The starting design was an 80-residue minibinder whose first and fourth helices lay against the 3-phenylpropionate dioxygenase ferredoxin subunit from unclassified Methanomassiliicoccales. Every structure and outcome here was computed by a predictive model, and none was measured in a laboratory.

Target sequence: MKVLVGKDADIKEGRLKGVVVDGRKFVVGRYLGQLFAMDGKCSHAGFDLIYGTVRDGTVICPAHGAAFDINDGRKVAHAGAKDLRVYIVSVEGDDVYMEI

Starting design: SAEAAYKFVKMLIEMHGKKHGLEKEAKAFLKELDKEPNSMRHIFRVFKKLRRFLEKKGLLSEYDQDLFDNAEDTFEDELQ

On helix 1, Ala4, Phe8 and Met11 covered the target's Phe47, Asp48, Tyr51, Pro62 and Ala63. On helix 4, Tyr63, Leu67 and Phe75 rested along the target's Thr53, Pro62 and Tyr51, while Asn70 and Thr74 hydrogen-bonded to its backbone. Asp66 and Asp73 formed salt bridges with the target's Arg55 and Arg15, respectively. Each candidate was built from the incumbent, the best design so far.

## Candidate 1

Asparagine in place of Ser1, with lysine in place of Ala71, seemed to diminish predicted affinity. The old residues had only grazed the target's Lys25 and Tyr51, respectively. The candidate had no reliable modelled pose; lysine may have crowded the interface, but neither change was tested alone.

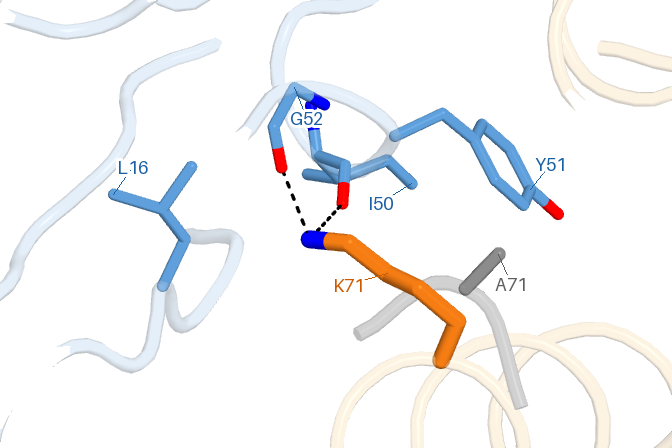
Lysine (orange) in place of Ala71 (gray), with the target's Ile50, Tyr51 and Gly52 (blue). Each close-up shows one of several predicted models, with close polar atoms joined by dashes; a bond that most other predictions lack is treated as absent in the text.

## Candidate 2

With isoleucine in place of Met15 and arginine in place of Asn70, predicted binding was looser than the incumbent's. Met15 had been marginal, whereas Asn70 had hydrogen-bonded to the target's backbone at Ile50 and Gly52. No dependable pose emerged, perhaps because arginine disrupted those bonds or repelled the target's Arg15.

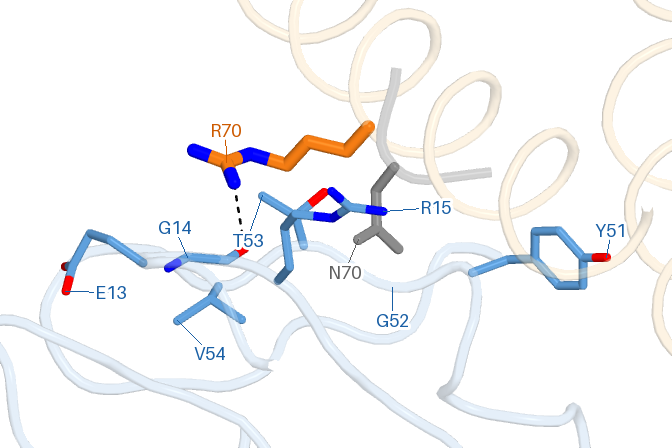
Arginine in place of Asn70, with the target's Arg15 and Gly52.

## Candidate 3

Given serine in place of Lys7 and threonine in place of Glu62, the binder was expected to hold on about as tightly as the incumbent, which stayed. Position 7 still brushed the target's Phe47, and position 62 still lacked a steady partner. Elsewhere, the salt bridge to the target's Arg15 passed from Asp73 to Asp77.

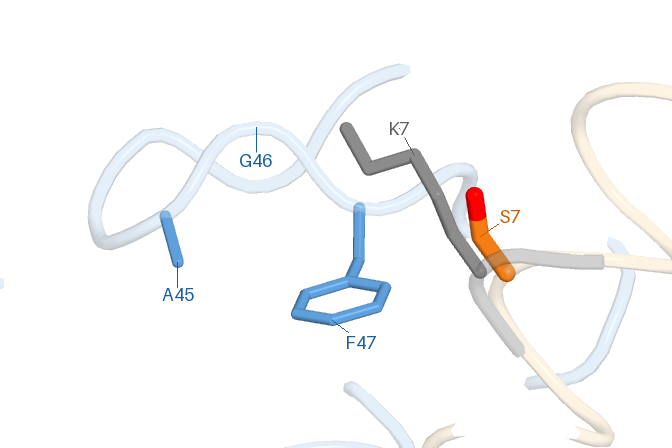
Serine in place of Lys7, with the target's Ala45, Gly46 and Phe47.

## Candidate 4

Glutamate in place of Asp66 appeared to leave predicted affinity intact, and was not kept. Both acids paired with the target's Arg55, whose flexible side chain presumably accommodated the extra carbon.

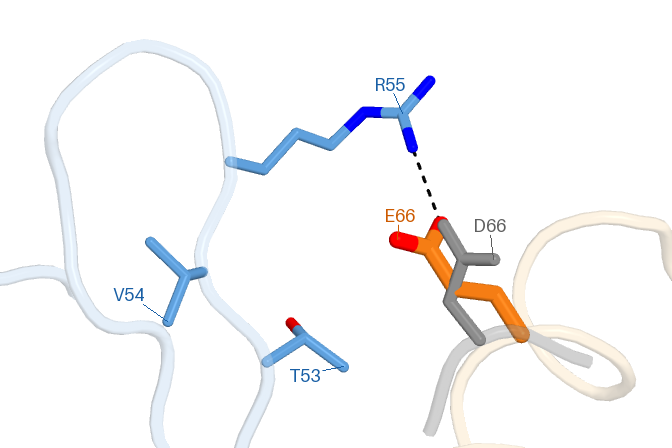
Glutamate in place of Asp66, with the target's Thr53 and Arg55.

## Candidate 5

With glutamate in place of Asp66 and serine in place of Thr74, modelled binding was tighter than the incumbent's, and both changes were carried forward. Glu66 kept the salt bridge. Ser74, like threonine, hydrogen-bonded to the target's Ile50 backbone and lay against its Ile50 and Tyr51. Meanwhile, Lys7 gained contacts with the target's Ala45 backbone and Phe47. Since glutamate alone had been neutral, removing threonine's methyl group probably helped, alone or in combination.

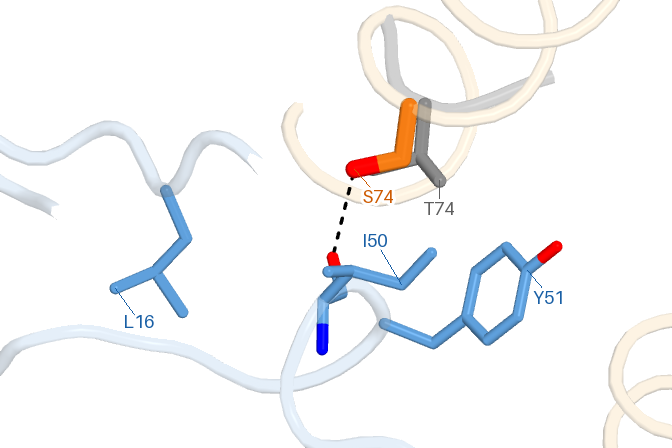
Serine in place of Thr74, with the target's Ile50 and Tyr51.

## Candidate 6

Given aspartate in place of Leu67 and phenylalanine in place of Ala71, the binder was predicted to hold on far more loosely. Leu67 had nestled against the target's Thr53 and Pro62, and Ala71 had skimmed its Tyr51. The candidate could not be placed reliably; buried charge and excess bulk were both plausible causes.

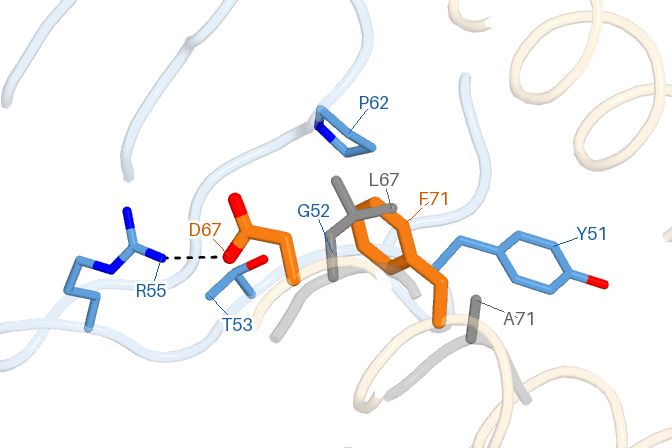
Aspartate in place of Leu67 and phenylalanine in place of Ala71, with the target's Tyr51, Thr53 and Pro62.

## Candidate 7

Glutamine in place of Leu67 seemed to lower computed affinity. It traded leucine's packing for a hydrogen bond to the target's Pro62 backbone, and Tyr63 stopped packing against the target's Thr53. The new polar bond apparently did not repay the lost nonpolar contact.

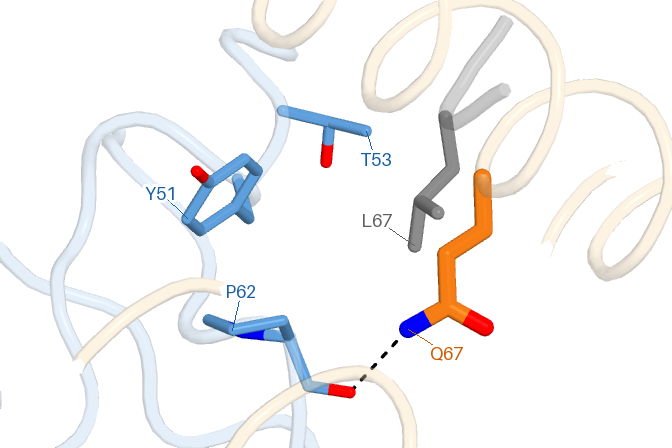
Glutamine in place of Leu67, with the target's Thr53 and Pro62.

## Candidate 8

With isoleucine in place of Ala4 and leucine in place of Met11, predicted binding was far looser. Ala4 had sat against the target's Asp48, and Met11 against its Phe47, Pro62 and Ala63. Either branched replacement might have fitted poorly, but there was no trustworthy pose to inspect.

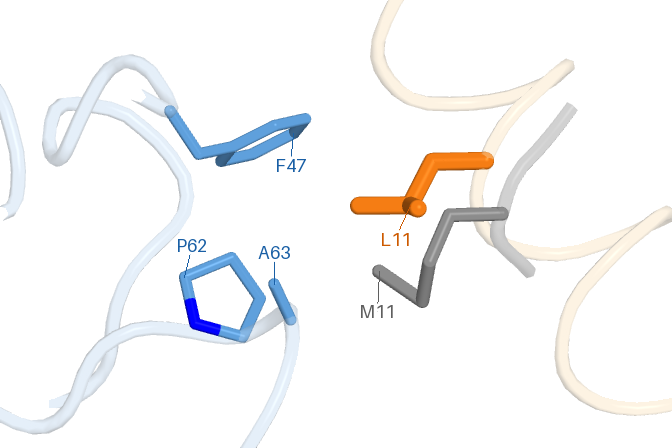
Leucine in place of Met11, with the target's Phe47, Pro62 and Ala63.

## Candidate 9

Given asparagine in place of Phe8 and aspartate in place of Glu78, the binder was expected to grip much more weakly, and its placement was uncertain. Phe8 had covered the target's Tyr51 and Pro62, while Glu78 had just reached its Ile50 and Tyr51. Losing the ring, shortening the acid, or both could have mattered.

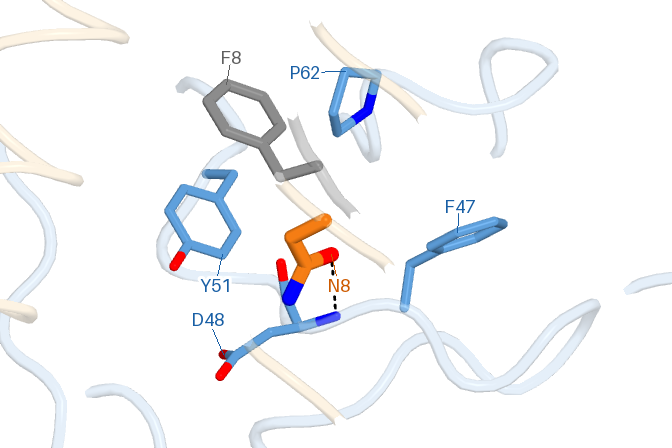
Asparagine in place of Phe8, with the target's Tyr51 and Pro62.

## Candidate 10

Arginine in place of Lys7, with tyrosine in place of Asp73, seemed to leave predicted affinity intact, and neither was kept. Arg7 added a hydrogen bond to the target's Gly46 backbone. Tyr73 exchanged a salt bridge for packing against the target's Lys12 and Arg15, while Tyr63 lost its hold on the target's Thr53. Gains and losses may have cancelled.

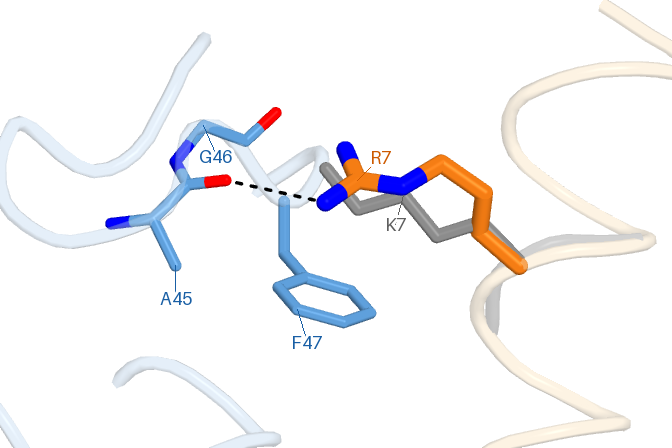
Arginine in place of Lys7, with the target's Ala45, Gly46 and Phe47.

## Candidate 11

With glutamate in place of Met15 and leucine in place of Glu66, computed binding was tighter, making this the new incumbent. Position 15 had no steady target contact before or after. Leu66 gave up the bridge to the target's Arg55 and settled against its Thr53, while Asp77 paired with its Arg15. Nonpolar packing may have been worth more than the old salt bridge, although an indirect contribution from Glu15 remained possible.

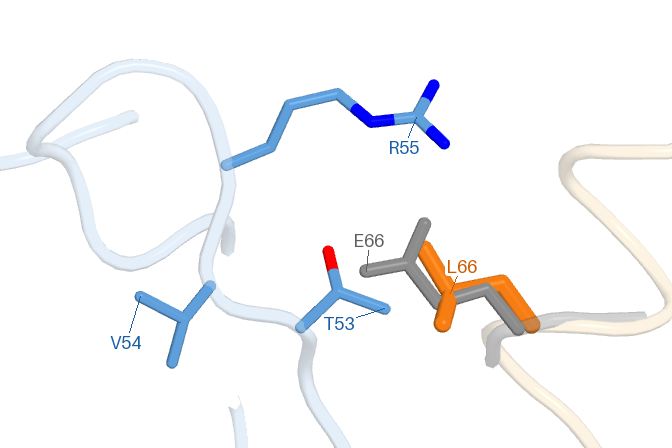
Leucine in place of Glu66, with the target's Thr53 and Arg55.

## Candidate 12

Given phenylalanine in place of Met11 and isoleucine in place of Phe75, the binder was predicted to hold on about as tightly as the incumbent, which stayed. Phe11 retained the target's Phe47 and Ala63 but lost its Pro62, and Ile75 still met its Tyr51. Together, these hydrophobic replacements apparently preserved enough packing.

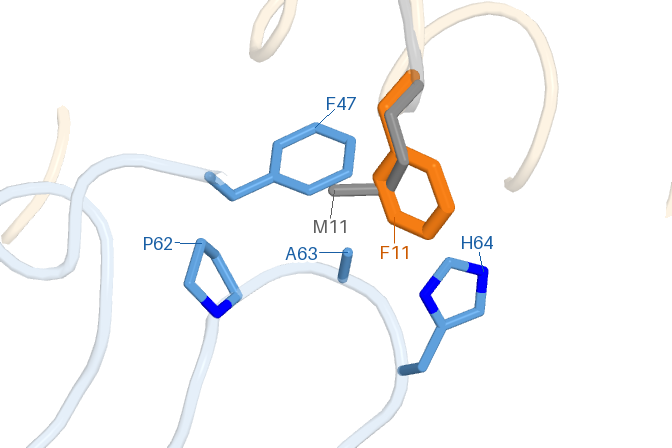
Phenylalanine in place of Met11, with the target's Phe47, Pro62 and Ala63.

## Candidate 13

Aspartate in place of Phe8, with lysine in place of Glu78, appeared to cut predicted affinity sharply, leaving no credible pose. One change put charge where a ring had covered the target's Tyr51 and Pro62; the other reversed a charge beside its Ile50. Either could have been costly.

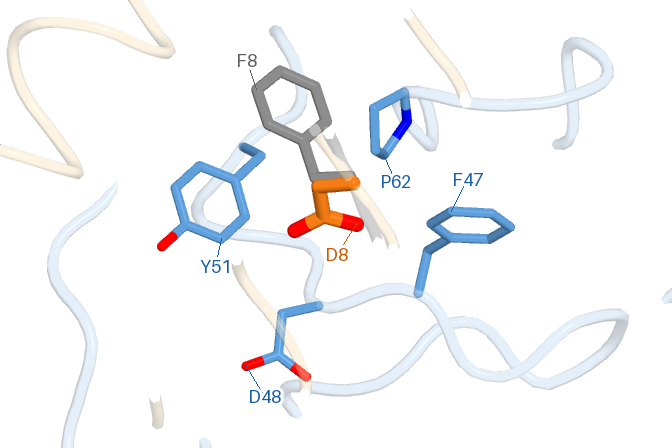
Aspartate in place of Phe8, laid onto the earlier design's pose, with the target's Tyr51 and Pro62.

## Candidate 14

With leucine in place of Phe75, modelled binding was tighter, and this candidate became the incumbent. Both side chains leaned on the target's Tyr51, and some contacts elsewhere disappeared, including Asp77's bridge to the target's Arg15. The contacts therefore did not explain the gain.

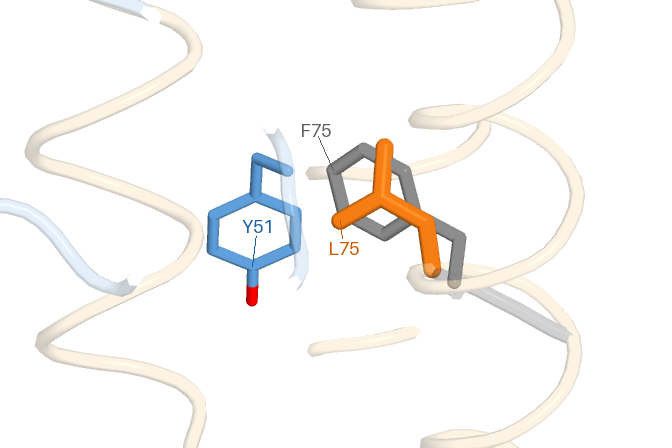
Leucine in place of Phe75, with the target's Tyr51.

## Candidate 15

Given glutamine in place of Tyr63, the binder was expected to hold on far more loosely. Tyrosine had hydrogen-bonded to the target's Thr53 and packed against both that residue and its Ile60. Glutamine merely brushed the target's Arg55, suggesting that a polar group could not substitute for the broad ring.

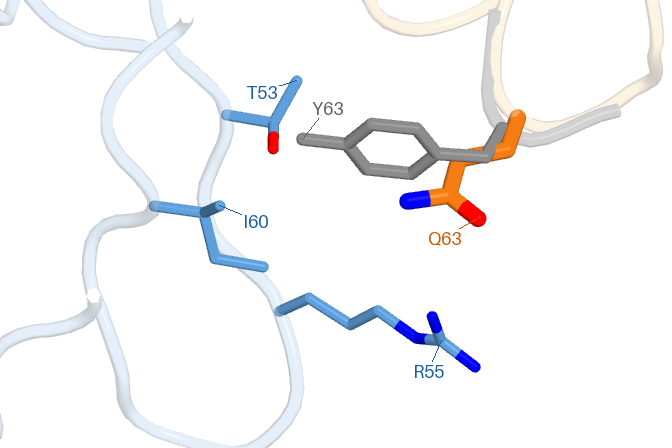
Glutamine in place of Tyr63, with the target's Thr53, Arg55 and Ile60.

## Candidate 16

Aspartate in place of Glu78 seemed to diminish computed affinity greatly. Both acids hydrogen-bonded to the target's Tyr51, but Ser74 lost its packing against the target's Ile50. The shorter acid may have shifted the helix, though the contacts hardly accounted for so large a loss.

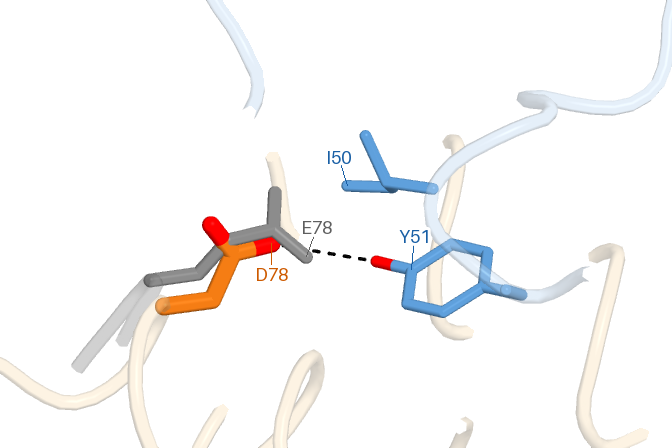
Aspartate in place of Glu78, with the target's Ile50 and Tyr51.

## Candidate 17

With leucine in place of Phe8 and glutamine in place of Tyr63, predicted binding was far looser. Leu8 still met the target's Tyr51 and Pro62, whereas Gln63 left its Thr53 and Ile60 for its Arg55. Glutamine alone had already caused a large loss, so leucine's effect remained unclear.

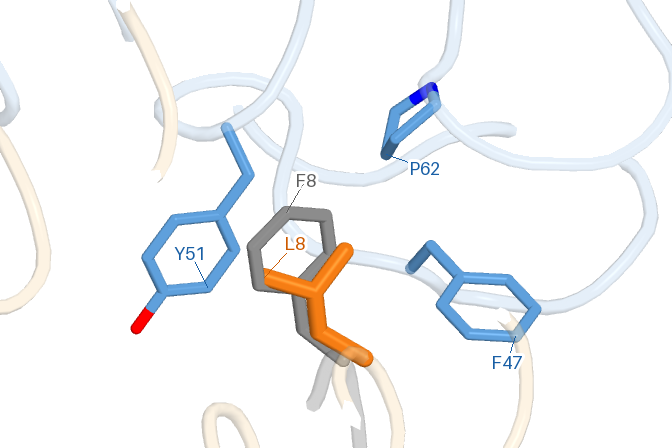
Leucine in place of Phe8, with the target's Phe47, Tyr51 and Pro62.

## Candidate 18

Given methionine in place of Leu67 and arginine in place of Glu78, the binder was predicted to grip far more weakly, with no settled pose. The changes put at risk both packing against the target's Thr53 and Pro62 and the hydrogen bond to its Tyr51, and their effects could not be separated.

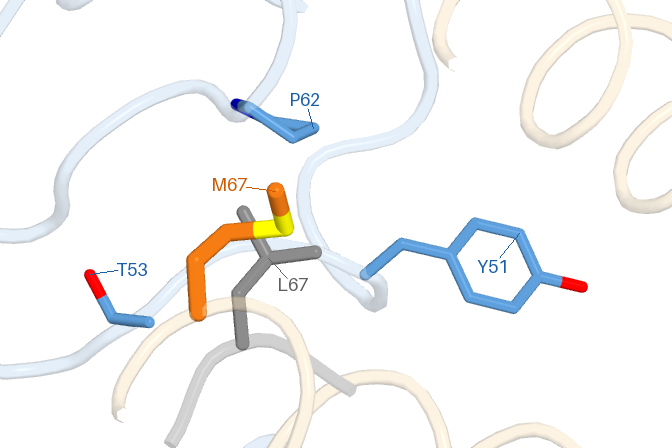
Methionine in place of Leu67, with the target's Tyr51, Thr53 and Pro62.

## Candidate 19

Phenylalanine in place of Leu67 appeared to reduce predicted affinity steeply. The ring still reached the target's Thr53 and Pro62, but Tyr63 and Leu66 lost their packing against that threonine, as did Ser74 against the target's Ile50. The larger side chain probably wedged its neighbours away.

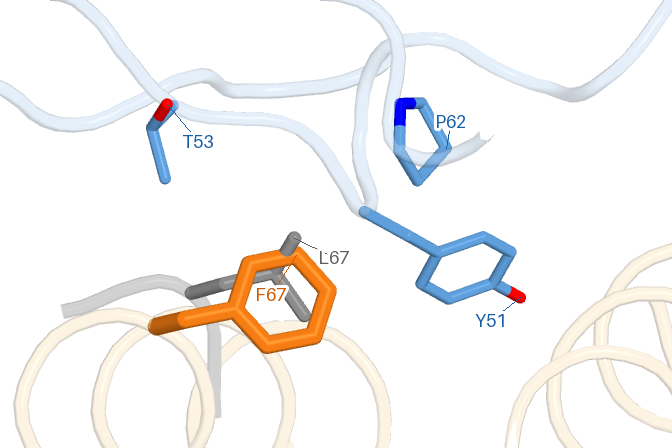
Phenylalanine in place of Leu67, with the target's Tyr51, Thr53 and Pro62.

## What the predictions favored

Candidate 14 was the best overall, with far stronger predicted binding than the start. It carried Glu15, Leu66, Ser74 and Leu75, and its interface was modelled with confidence.

Final design: SAEAAYKFVKMLIEEHGKKHGLEKEAKAFLKELDKEPNSMRHIFRVFKKLRRFLEKKGLLSEYDQLLFDNAEDSLEDELQ

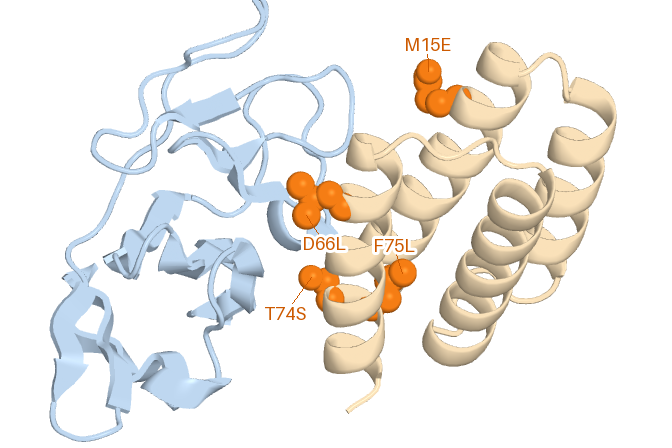
The final complex, with the target pale blue, the binder pale orange and side chains that differ from the start as orange spheres.

The predictions favored closely fitted hydrophobic cover over the target's Phe47, Tyr51, Thr53, Ile60 and Pro62. On the binder, this meant tyrosine at 63, leucine at 67, leucine over phenylalanine at 75, and nonpolar side chains at 8, 11 and 66, although the evidence for those last three came from paired changes. Around that core, they favored Asn70 and a small Ser74 bonding to the target's backbone, and the full length of Glu78 reaching the target's Tyr51.

They disfavored a polar or aromatic residue at binder position 67, glutamine at 63 and a shorter acid at 78. Less directly, they argued against polar residues at 8, arginine at 70, bulk at 71 and positive charge at 78.